Nanobody substitutions against an Acinetobacter DUF7710 domain-containing protein

The site on this DUF7710 domain-containing protein from Acinetobacter mixed aromatic rings with acidic and basic side chains, spread over strands, loops and a helix. A binder had to cover the nonpolar patches while replacing the hydrogen bonds that the polar groups would otherwise make with water. All structures and binding effects here came from a computer model's assessment of the interface, and none was measured.

Target sequence: MNKNVYIFQGERAIFSSAVFSNIVQATEWIEKNNLSGILTEYILDYPVYDWAVDQGYFKPKSEIDCSSQFIGRFSSAYQKHWHYIDGKIEQE

Starting nanobody: QVQLVESGGGSVQAGGSLRLSCVASGDIFNFLFVGWFRQAPGKEREGVAALLVGPGYPYYADSVKGRFTVSLDNAKNTVYLQMNSLKPEDTALYYCAAVRAGFFNPLSPESYDYWGQGTQVTVSA

Residues are numbered sequentially along each chain, without an antibody numbering scheme, and all substitutions were in the nanobody. At the start, its CDR3 lay along target residues 73 to 78, CDR1 reached target His81 and His83, and CDR2 met target Arg12. This design was the first running best.

1. Gly102Lys, in CDR3, sharply decreased predicted affinity. The glycine had made a backbone-to-backbone hydrogen bond with target Ser75, whereas the variant could not be placed reliably. A long, charged side chain may not have fitted where the two main chains approached so closely.

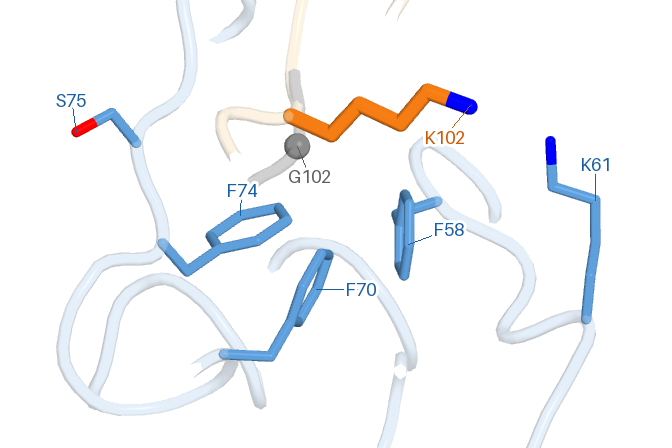
Gly102Lys on the earlier pose near target Phe58, Lys61, Phe74 and Ser75, with the old residue gray, the new one orange and the target's residues blue. These views use one predicted model apiece and draw its polar contacts as dashes; the description keeps to bonds found in a majority of the models.

2. With Gly102Ser, the modelled interface deteriorated severely, and no dependable binding geometry emerged. Since serine is small and neutral, lysine's length and charge were unlikely to be the whole explanation. The bond to target Ser75 probably needed either the absence of a side chain or a backbone conformation that glycine adopts most easily.

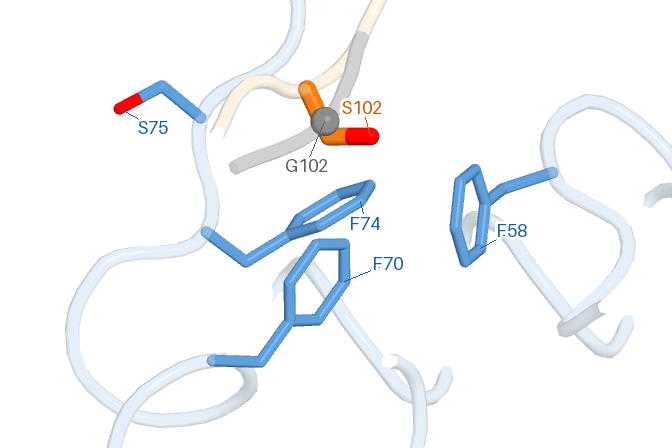
Gly102Ser on the earlier pose, beside target Phe58, Phe70, Phe74 and Ser75.

3. Phe29Asn and Phe31Gly in CDR1, together with Phe104Asn in CDR3, caused a large decrease in predicted affinity. Phe29 had rested against target His83 and Glu90, with its backbone bonded to target His81. Phe104 had covered target Arg73 and Ser75, while Phe31 only grazed target Ala77. Losing so much aromatic surface plausibly left the pose unresolved, but no single substitution could be blamed.

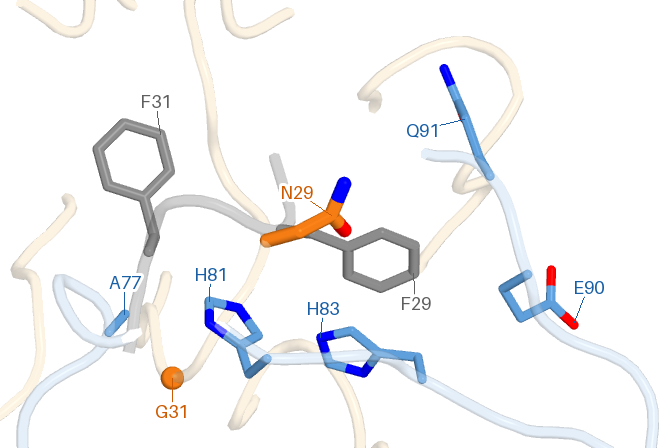
Phe29Asn and Phe31Gly on the earlier pose, with target Ala77, His81, His83 and Glu90.

4. The modelled interface deteriorated with Phe31Trp. The original ring had hardly reached target Ala77, and the larger one left the complex uncertain. So faint a contact did not explain the loss, although an effect on the shape of CDR1 was possible.

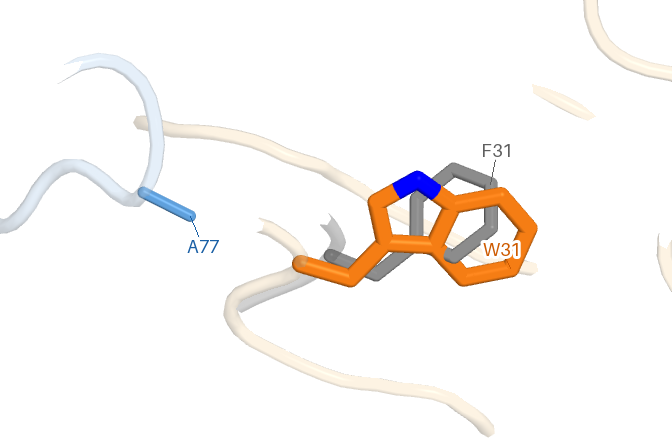
Phe31Trp on the earlier pose, near target Ala77.

5. Tyr57Trp, in CDR2, decreased predicted affinity. The tyrosine had lain against target Arg12, whose flat, charged end suits an aromatic partner. Tryptophan can also play that role, yet it yielded no trustworthy pose, suggesting that ring shape or the hydroxyl mattered too.

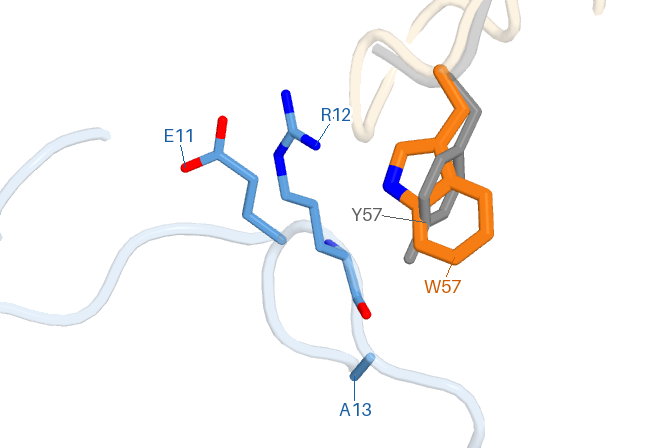
Tyr57Trp on the earlier pose, beside target Glu11, Arg12 and Ala13.

6. Predicted affinity decreased with Phe31Leu. A smaller, still hydrophobic side chain replaced the ring that brushed target Ala77, and the binder's position became unclear. As with tryptophan, the contacts offered no explanation.

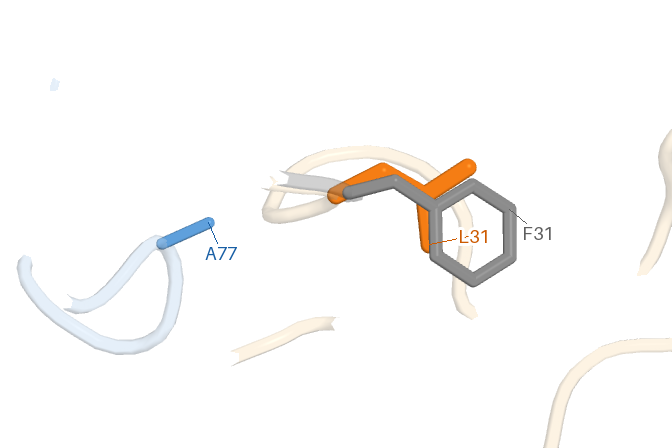
Phe31Leu on the earlier pose, near target Ala77.

7. Tyr57Glu made the modelled interface deteriorate greatly. A carboxylate could in principle have paired with target Arg12, but the model found no convincing arrangement. Alongside the tryptophan result, this suggested that tyrosine's particular fit against the arginine was worth more than an opposite charge.

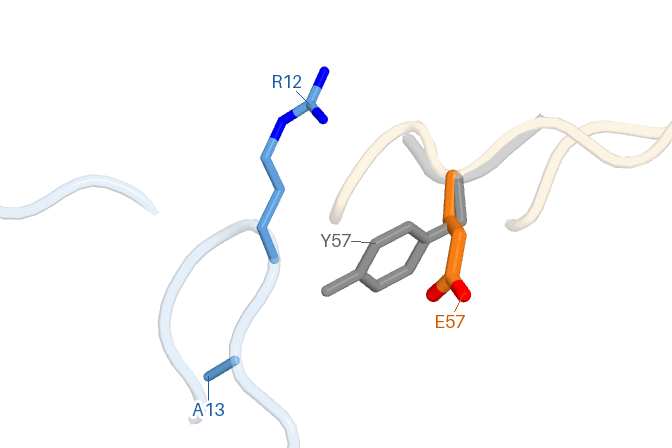
Tyr57Glu on the earlier pose, beside target Arg12 and Ala13.

8. Pro55Ile, in CDR2, improved the modelled interface and entered the running best. Proline had only skimmed target Glu11 and Arg12. Isoleucine packed against target Gln9 and formed a backbone-to-backbone hydrogen bond with target Arg12. Replacing proline frees an amide hydrogen and loosens the main chain, either of which may have allowed that bond, while the branched side chain added nonpolar contact.

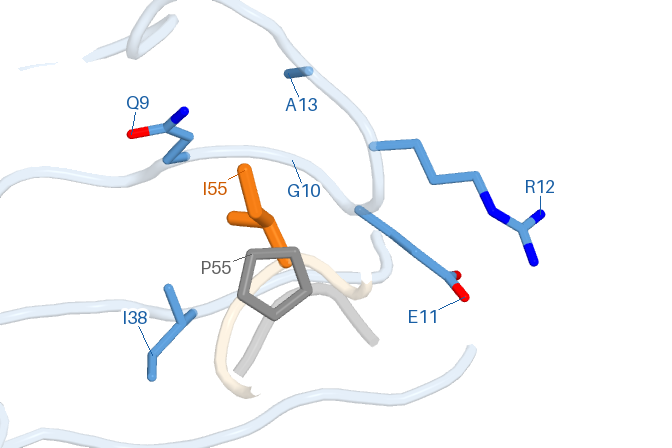
Pro55Ile with target residues Gln9 through Ala13 and Ile38.

9. Ala101Gly, in CDR3, brought a steep decrease in predicted affinity. Alanine had nestled among target Phe74, Ser76 and Tyr78, and without its methyl group the pose was no longer well defined. That group probably filled a small recess beside the aromatic rings, and it may also have stiffened the loop next to Gly102.

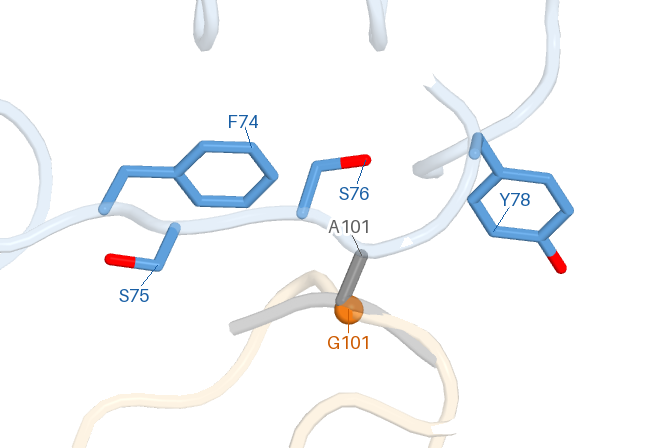
Ala101Gly on the earlier pose, among target Phe74, Ser75, Ser76 and Tyr78.

10. When Gly56Ser in CDR2 was combined with Ala101Asp and Phe103Ile in CDR3, the modelled interface deteriorated badly. Gly56 had been marginally in contact with target Arg12, and Phe103 had leaned on target Arg73. The variant lacked a reliable pose. Putting a charge in alanine's place between target Phe74 and Tyr78 was a plausible cause, though this trial did not isolate it.

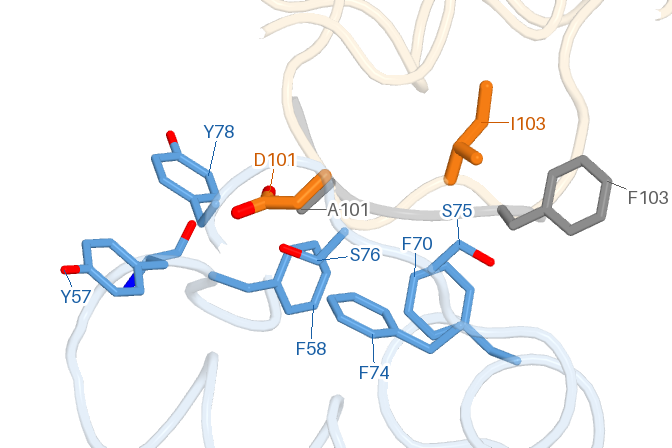
Ala101Asp and Phe103Ile on the earlier pose, with the target's Phe58, Phe70, Phe74, Ser76 and Tyr78.

11. Asn30Asp, in CDR1, strongly decreased predicted affinity and left the binding mode in doubt. Asparagine had made only glancing contact with target Ala77 and His81, too little to account for the result. Aspartate has nearly the same shape, so the added negative charge or the loss of a hydrogen-bond donor was the likelier cause.

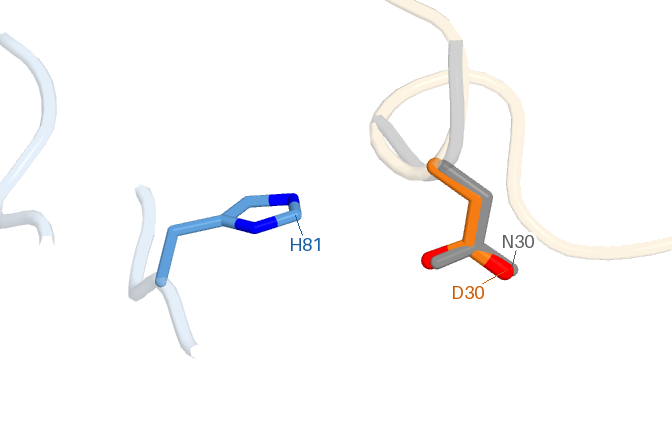
Asn30Asp on the earlier pose, near target His81.

12. Asp27Tyr and Phe29Leu in CDR1, with Phe103Gln in CDR3, increased predicted affinity, and all were carried forward. Asp27 had had no stable partner, whereas Tyr27 lay against target Glu92. Leu29 kept the backbone bond to target His81 and the packing on target His83, and added a backbone bond to the latter. Gln103 touched target Phe70 as well as Arg73. Elsewhere, the binder's Tyr57 gained contact with target Ile14, and its Phe104 formed a main-chain hydrogen bond with target Arg73. Removing an acid from near a target glutamate may have helped, but the credit belonged to the set.

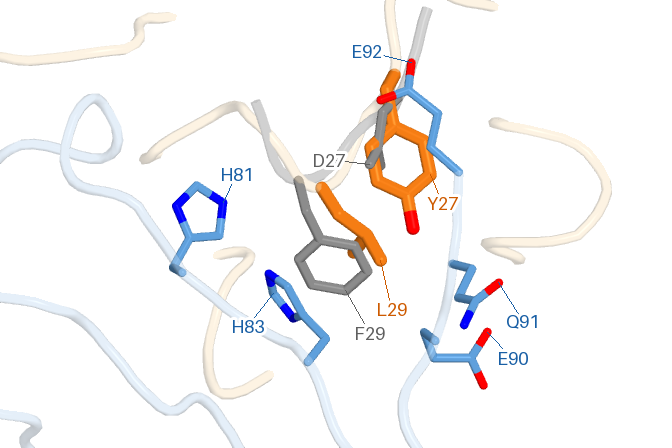
Phe29Leu and Asp27Tyr with target His81, His83, Glu90, Gln91 and Glu92.

13. Tyr27Asp in CDR1, plus Gly54Val and Ile55Asp in CDR2, produced a major decrease in predicted affinity, with no credible pose. Tyr27 had contacted target Glu92, and Ile55 had packed along target Gln9, Gly10 and Glu11 while bonding to the backbone of target Arg12. Each new aspartate therefore risked repulsion from a glutamate. Valine may also have crowded the spot where Gly54 just reached target Gly37, Ile38 and His83. These effects could not be separated.

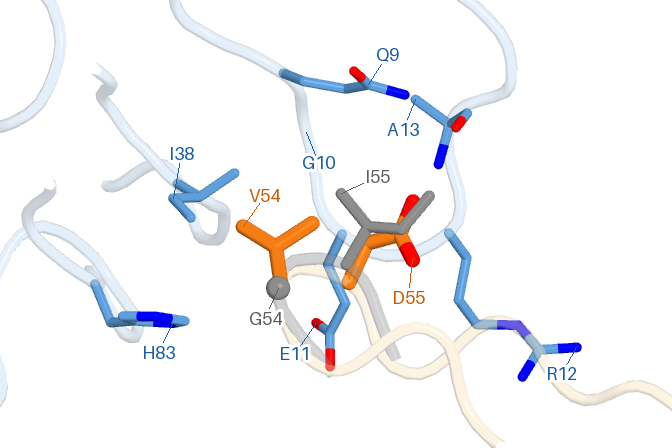
Ile55Asp and Gly54Val on the earlier pose, with target Gln9, Glu11, Arg12, Ile38 and His83.

14. The modelled interface improved with Leu29Tyr, which joined the running best. Tyrosine retained the backbone bond to target His81 and still packed on target His83, while a side-chain hydrogen bond to His83 replaced leucine's backbone one. A ring carrying a polar group seemed well matched to histidine, which is itself both flat and polar.

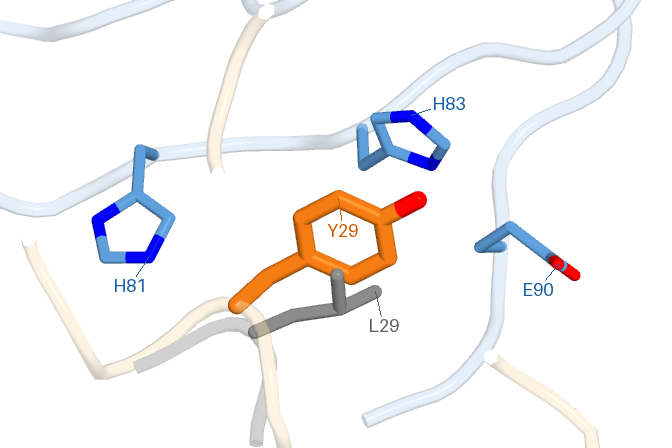
Leu29Tyr with target His81, His83 and Glu90.

15. Gln103Tyr left predicted affinity essentially unchanged, so glutamine stayed. Gln103 had packed against target Phe70 and Arg73 and hydrogen-bonded to the arginine. Tyrosine did the same and also touched and bonded to target Gln69. The extra contact brought no benefit, perhaps because it merely displaced equally good bonds to water.

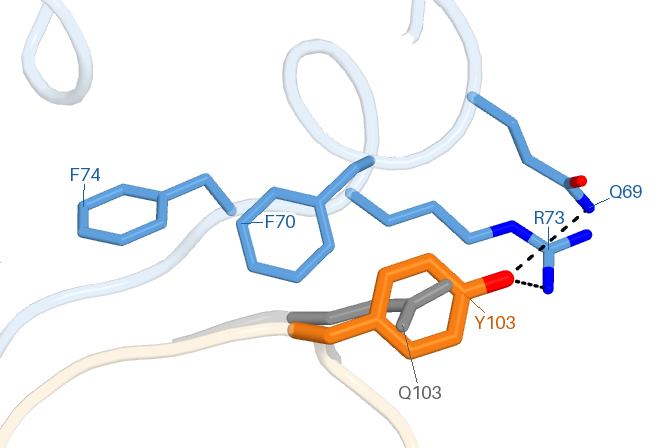
Gln103Tyr with target Gln69, Phe70, Arg73 and Phe74.

16. Phe31Leu, now made in the updated running best, left the modelled interface about as good as before and was not kept. Both side chains merely grazed target Ala77, although the binder's Asn30 gained a hydrogen bond to target His81. The same substitution had been harmful in trial 6, so the intervening changes may have made the pose less dependent on this ring.

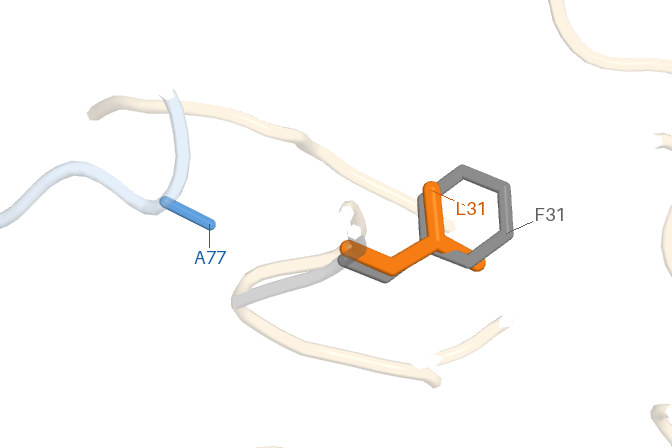
Phe31Leu near target Ala77.

The best design overall came from trial 14 and differed from the start by Asp27Tyr, Phe29Tyr, Pro55Ile and Phe103Gln. Its predicted affinity was far higher than the starting design's, though confidence in its modelled interface was only moderate.

Final nanobody: QVQLVESGGGSVQAGGSLRLSCVASGYIYNFLFVGWFRQAPGKEREGVAALLVGIGYPYYADSVKGRFTVSLDNAKNTVYLQMNSLKPEDTALYYCAAVRAGQFNPLSPESYDYWGQGTQVTVSA

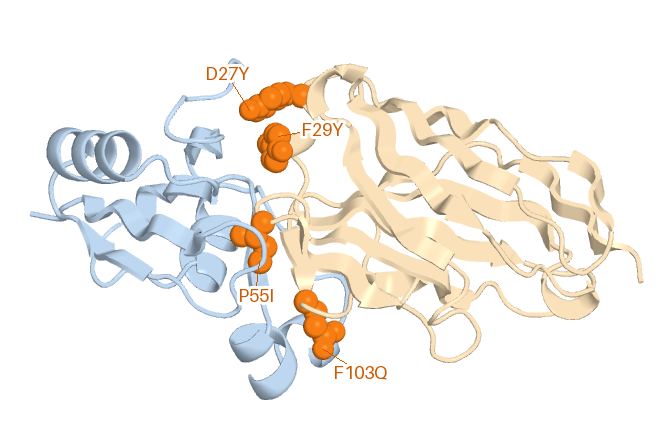
The whole final complex, with the target pale blue, the binder pale orange and side chains that differ from the start as orange spheres.

The predictions favored a binder that paired its backbone with the target's and fitted side chains closely around those bonds. In CDR3, Arg100, Gly102 and Phe104 bonded to the main chain of target Ala77, Ser75 and Arg73, respectively. Glycine was preferred at 102 and alanine at 101, while position 103 accepted glutamine or tyrosine against target Phe70 and Arg73. In CDR2, the model favored isoleucine over proline at 55 and tyrosine at 57, both beside target Arg12. In CDR1, it favored tyrosine at 29 against target His83 and asparagine at 30, with Tyr27 near target Glu92 supported only as part of a group.

The predictions argued against adding a side chain at 102, removing the methyl at 101, or using tryptophan at 31 or 57. They also disfavored acids at 30 and 57 and, less certainly because other substitutions accompanied them, at 27, 55 and 101.